Side-chain swaps in a minibinder against a bacterial translation initiation inhibitor

An alanine sits midway along an exposed strand of the target, a bacterial translation initiation inhibitor, and a 66-residue minibinder is modeled against the surface around it. All structures and outcomes described here come from computation, and none has been measured in a laboratory.

Target sequence: MTAALSQPIPQGDYIPARRAGALIFTSGMTPRREGVLQFTGPVRRDQPLEEQREAVRLACENALAAARGLLAEGESLSLILSLTVYVAAEPGFEAHSKLADFASARLREELGPAGIGARAAVGVATLPGNAPVEIQLIASV

Starting binder sequence: SGLSEAEKERKRQEARAGVEAALAQAEPLFEMKRTGSAQDVEFSVSEPEFRQLIRTFKQEQLAKIN

Backbone model:
Amino acid sequence: MTAALSQPIPQGDYIPARRAGALIFTSGMTPRREGVLQFTGPVRRDQPLEEQREAVRLACENALAAARGLLAEGESLSLILSLTVYVAAEPGFEAHSKLADFASARLREELGPAGIGARAAVGVATLPGNAPVEIQLIASV
Amino acid sequence: SGLSEAEKERKRQEARAGVEAALAQAEPLFEMKRTGSAQDVEFSVSEPEFRQLIRTFKQEQLAKIN
């Protein structure tokens, strides 16, 4: 993807990303388009994981867009050093890592093996706007 | 011509700061795992492995500046 995606619209007093040297840190991104959350409600324990694939991929794409927005002309993203996937799920849900794999797959599509870095999948009680997932990443230029 | 010595030092400071920020961002997640305060924190790497990955990246970035 070579064209800049629309920058995520901040939902509070923060910026989509910040650059420090060769590293870009994104804010946590929920699965929004044009500021509007496309998926709501917690991940259900008894639903097929594939029903959350697009939510996870969209949140990941929003994080990628935020990182790309800080690239100077002629720069490209080099590595995803760290990926954190927050999952708001019903009690008893245990497949956080499998949901996070949808984000890793999207990053591999973008960067190949360089899109696969250290990862945390984290269960949380709730996320902003009742989003099912939120993603932040650290990328290198 | 290349970067001045002042520009090199600024880039070194930025690289160190970025690395420290990456470590600081990960620390609460590792703490939650150690204490059990978040039930489902799954890491692809251990805390020492993550620190080593970041240290290696730092060394590579500093070497490019010199």

That alanine is target A120. The binder lays its own strand alongside it, with D40, E42 and S44 making backbone hydrogen bonds to target G123, A121 and R119, while F43 rests on A120 itself. In the binder's first helix, A21 and A22 meet target F25. In the second, F50 lies against target A118, and F57 against target L23, L81 and S140.

When L29A is modeled, the complex is strongly destabilized relative to the start. Binder L29, in the first helix, only grazes target T84, Y86, A120 and V122, yet with alanine there the binder cannot be placed reliably. Such light contacts hardly explain the loss, and the leucine may instead support the binder's own fold. L29 stays.

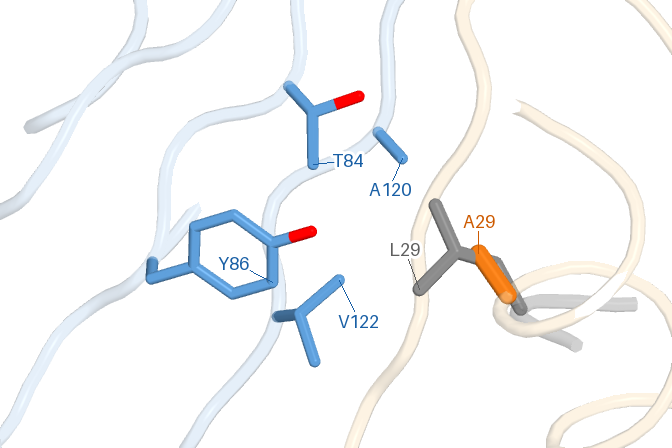
The L29A swap near target T84, Y86, A120 and V122, with the old side chain in gray, the new one in orange and target residues in blue. Only one of the repeated predictions is pictured each time, with dashes for its possible hydrogen bonds; only those that persist from model to model count as bonds in the text.

Carrying A26W, the predicted complex appears more stable than the starting one. The alanine, also in the first helix, has no consistent contact with the target. Tryptophan reaches target S82, A118, R119 and A120 and forms a hydrogen bond to S82, while binder L53 and I54 settle against target L81. The broad indole probably suits a patch where small side chains leave room. A26W is carried forward.

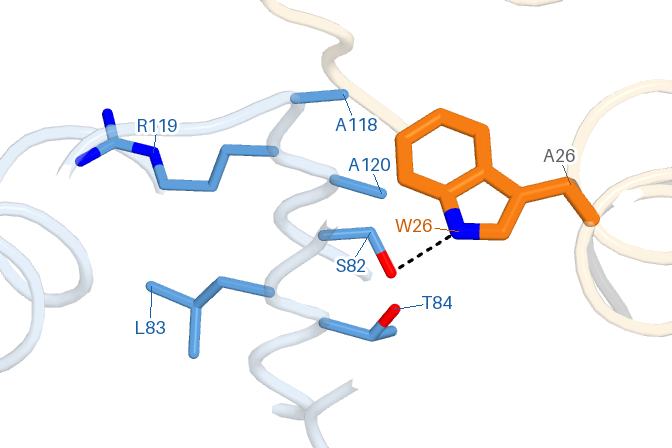
The A26W swap with target S82, A118, R119 and A120.

With S44E in place, the target is predicted to be engaged less well than by the best design so far. In the loop after the binder's strand, glutamate keeps the backbone pairing and packing with target R119, and adds a salt bridge to it and a hydrogen bond to target S97. It gives up the serine's additional hydrogen bond to the R119 backbone, which may be worth more than these new polar contacts. S44 stays.

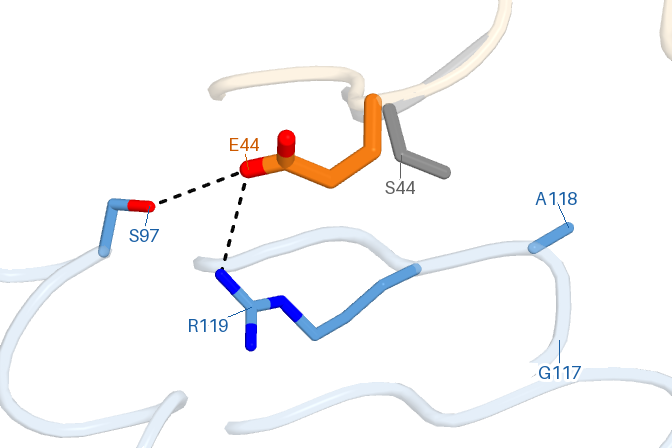
The S44E swap with target S97, A118 and R119.

The D40Y variant gains predicted affinity. Both residues, on the binder's strand, touch target H96 and pair with the backbone of G123, but tyrosine also reaches target A121. Its ring plausibly covers this surface better than a short, charged side chain, even though binder V41 loses its packing against target V122. D40Y joins A26W in the best design so far.

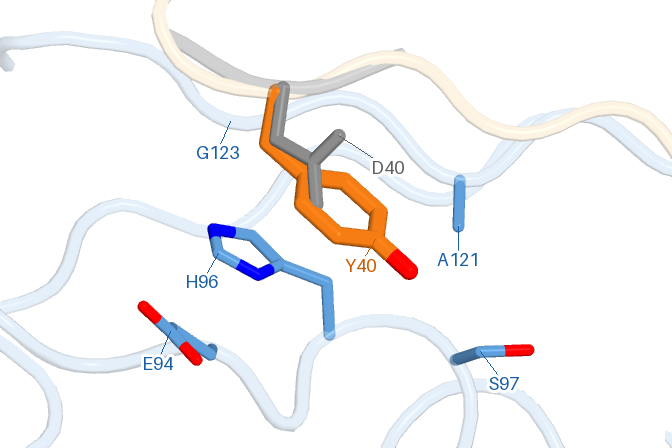
The D40Y swap with target H96, A121 and G123.

The W26A variant shows reduced binding in the model. Returning to alanine removes the hydrogen bond to target S82 and the packing across S82, A118, R119 and A120, with no lasting contact in their place. The tyrosine at binder position 40 apparently does not make the indole dispensable, and W26 is kept.

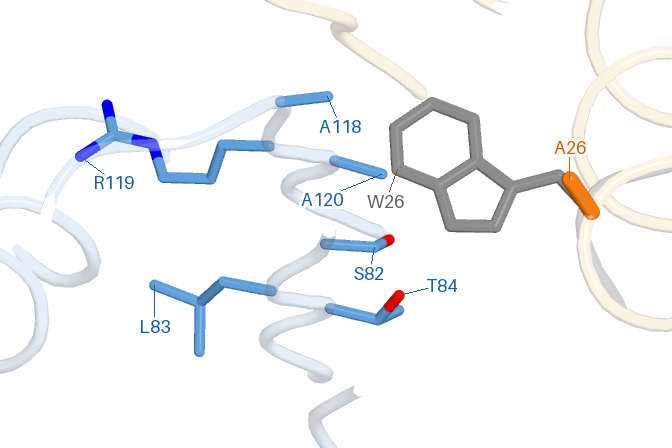
The W26A swap with target S82, A118, R119 and A120.

Modeling Y40N destabilizes the complex relative to the best design so far. Asparagine keeps the backbone bond to target G123 and sits against that glycine, but lets go of H96 and A121. Binder V41 regains target V122, and binder E42 bonds to the backbone of target S97, without making up the difference. This again suggests that the ring's coverage matters, and Y40 stays.

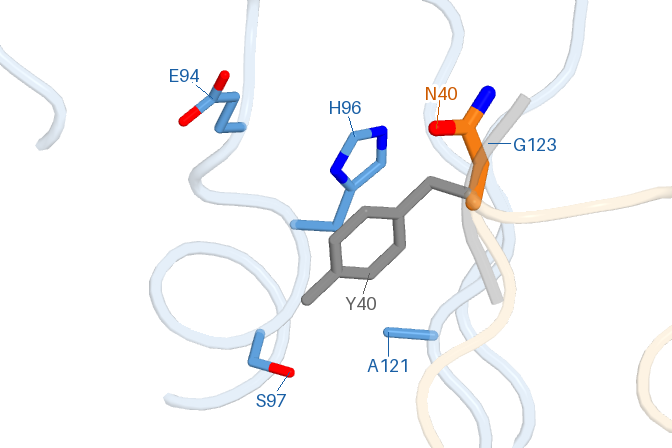
The Y40N swap with target H96, S97, A121 and G123.

Carrying V19A + F43L, the computed complex appears more stable than the best design so far. Position 19, in the binder's first helix, only brushes target L23 as either residue, and leucine on the strand covers target A120 as phenylalanine does. Elsewhere, binder V45 gains target A118 and binder Q61 gains target A22, while W26 stops packing against target S82 and I54 leaves target L81. The smaller side chains may let the binder seat differently, but neither swap can be credited alone. Both are carried forward.

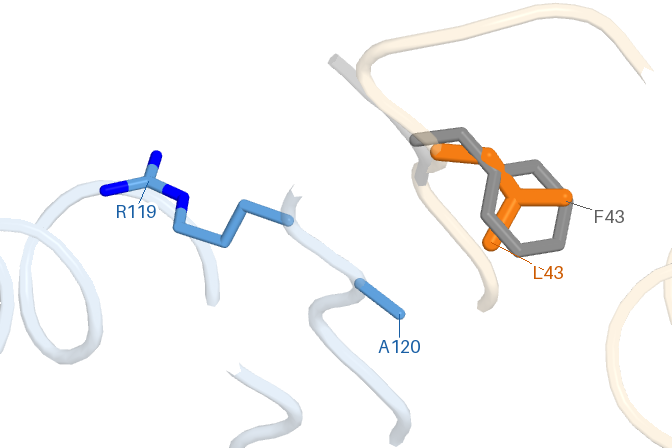
The F43L swap with target R119 and A120.

With A19V + L43I in place, predicted engagement is worse than for the best design so far. Valine still only skims target L23, and isoleucine trades the leucine's packing against target A120 for a faint touch on R119 and A120. Binder W26, L29 and I54 pick up packing with target S82, T84 and L81, respectively, but F57 loses target L81 and Q61 loses target A22. Branching close to the backbone may fit poorly at position 43, though the paired swaps leave the cause open. Neither is kept.

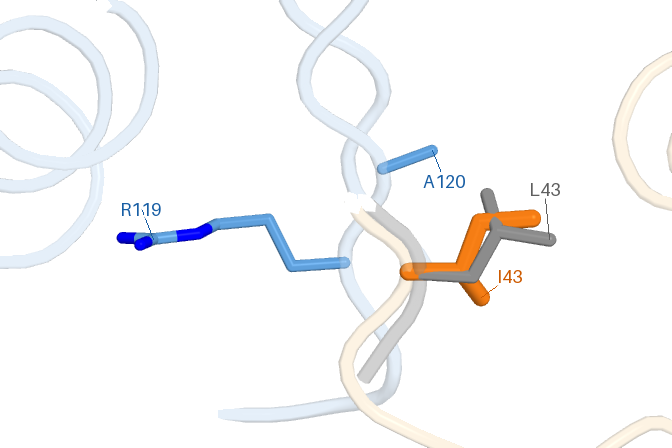
The L43I swap with target R119 and A120.

For E42D, the predicted outcome is essentially no change in affinity. The shorter acid preserves both the hydrogen bond to target S97 and the strand pairing with A121, and binder Y40 adds its own hydrogen bond to S97. Side-chain length seems to matter little here. The best design so far retains E42.

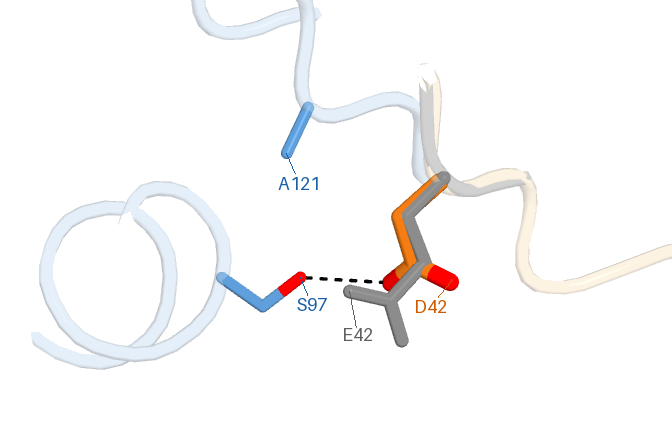
The E42D swap with target S97 and A121.

The L43Y variant is expected to lose affinity. Tyrosine still lies against target A120, and binder W26 and L29 gain packing with target S82 and T84, so the contacts alone do not explain the decline. A rigid ring with a polar tip may be harder to accommodate here than leucine. L43 stays.

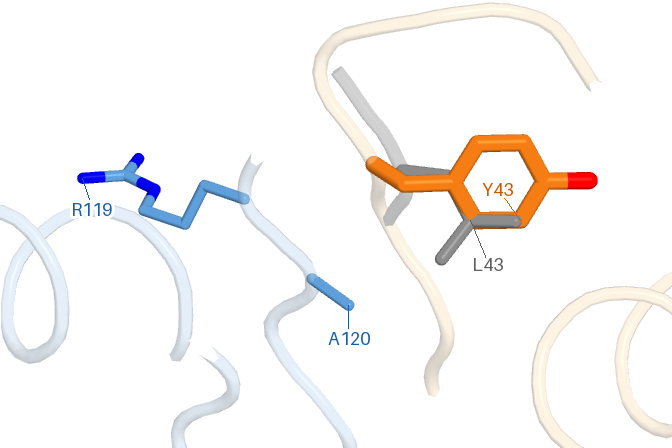
The L43Y swap with target R119 and A120.

The A21W + S44F variant shows reduced predicted binding. Tryptophan in the first helix extends the contact with target F25 to R18 and A20. Phenylalanine spreads over target S97, R119 and A120 and keeps the backbone pairing, and binder W26 regains packing with target S82. Despite the wider coverage, the serine's extra bond to the R119 backbone is gone, as with S44E. That is a plausible cause, although the bulk at position 21 could also contribute. Both swaps are dropped.

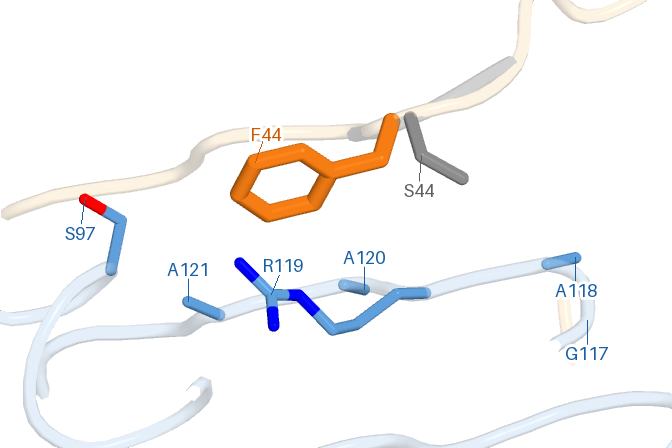
The S44F swap with target S97, R119 and A120.

When L43W is modeled, the complex is greatly destabilized. Despite its size, tryptophan makes only glancing contact with target R119 and A120. Binder L53 comes off target L81, while W26 and L29 gain packing with target S82 and T84. The indole is probably too large for the space that leucine occupies and disturbs the seating of the helices. L43 is kept.

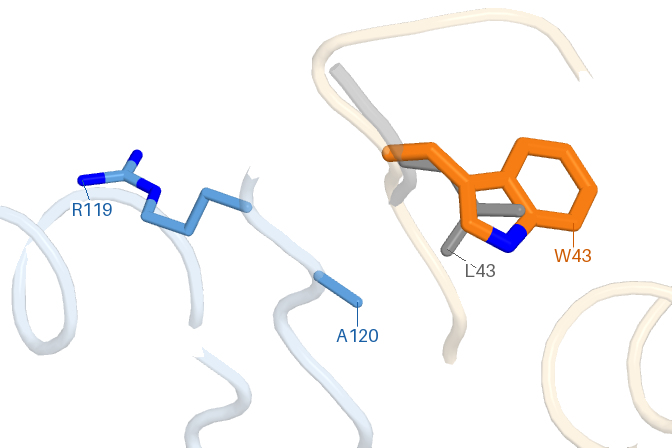
The L43W swap with target R119 and A120.

Carrying W26A, now alongside A19 and L43, the modeled complex appears less stable than the best design so far. The hydrogen bond to target S82 and the cover over A118, R119 and A120 disappear, and binder Q25 loses target I138. Binder F50 and L29 come against target S82 and T84, but seem unable to replace the indole. W26 stays.

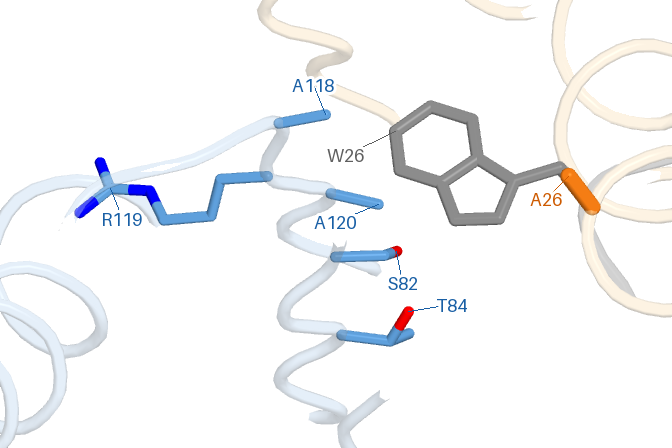
The W26A swap with target S82, T84, A118, R119 and A120.

With Q39W in place, the target is predicted to be engaged far less well than by the best design so far. The glutamine, on the binder's strand, lightly touches target G123, V124 and A125. The variant yields no dependable bound arrangement, so its contacts cannot be read. One possibility is that a bulky ring obstructs this end of the strand pairing. Q39 is retained.

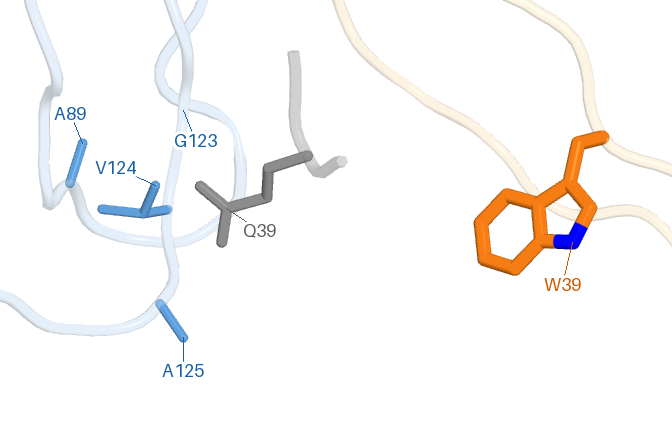
The Q39W swap, laid onto the earlier design's pose, with target G123, V124 and A125.

For L53I, the prediction is about the same affinity. Leucine in the second helix rests against target L81, whereas isoleucine holds no persistent target contact. This particular contact therefore seems to contribute little, perhaps because binder F57 also covers L81. The swap is not carried forward.

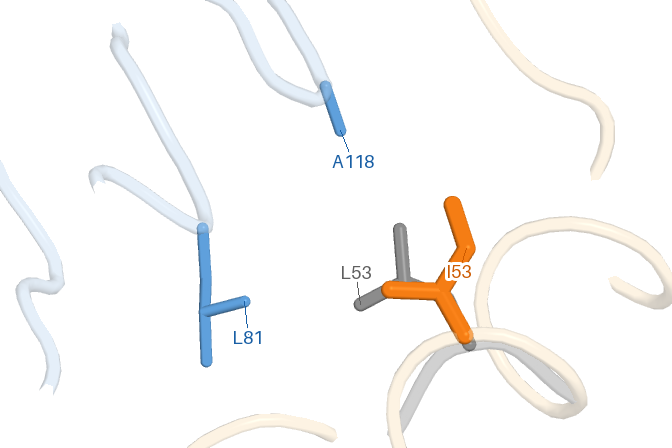
The L53I swap with target L81 and A118.

The A21L + E42H variant roughly keeps its predicted affinity. Leucine meets target F25 as alanine does, and histidine maintains the backbone pairing with target A121 while losing the hydrogen bond to S97. That bond may be dispensable, although the two swaps could also offset each other. Neither is adopted.

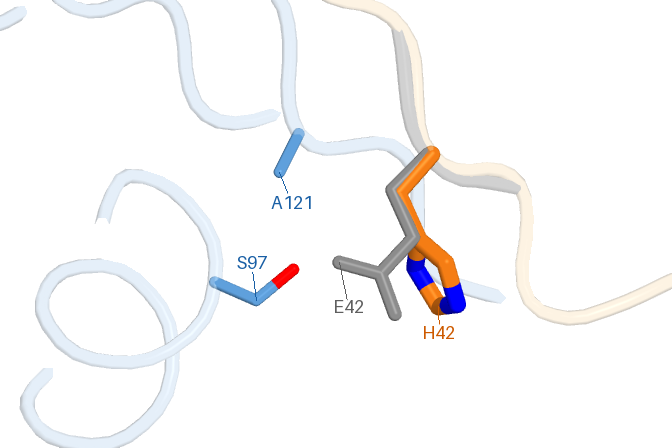
The E42H swap with target S97 and A121.

The best design overall carries V19A + A26W + D40Y + F43L. It is predicted to bind far better than the start, and its interface is modeled with confidence.

Final binder sequence: SGLSEAEKERKRQEARAGAEAALAQWEPLFEMKRTGSAQYVELSVSEPEFRQLIRTFKQEQLAKIN

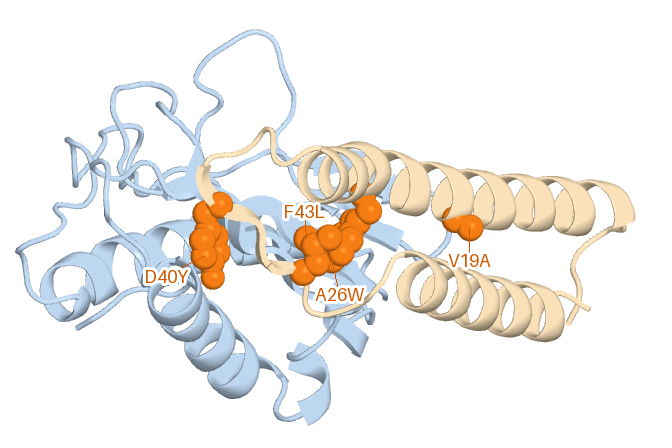
The whole final complex, with the target in pale blue, the binder in pale orange and the side chains that differ from the start as orange spheres.

The predictions favor a binder that pairs its backbone with target R119, A121 and G123 and covers the small residues nearby with well-fitted side chains. Tryptophan is preferred at binder position 26, where it spans target A118 to A120 and bonds to S82, and tyrosine at position 40, over target H96 and A121. Position 43 does best with leucine against target A120, seen here together with alanine at 19. Position 44 does best with serine, probably for its extra bond to the target backbone. Around this center, binder A21 and A22 meet target F25, and binder F50 and F57 supply hydrophobic cover from the second helix.

Positions 42 and 53 tolerate the swaps tried, as does position 21 with leucine. The predictions argue against trimming L29 or W26 to alanine, replacing Y40 with a short polar residue, giving up S44 for a larger side chain, or putting a large ring at position 39 or 43.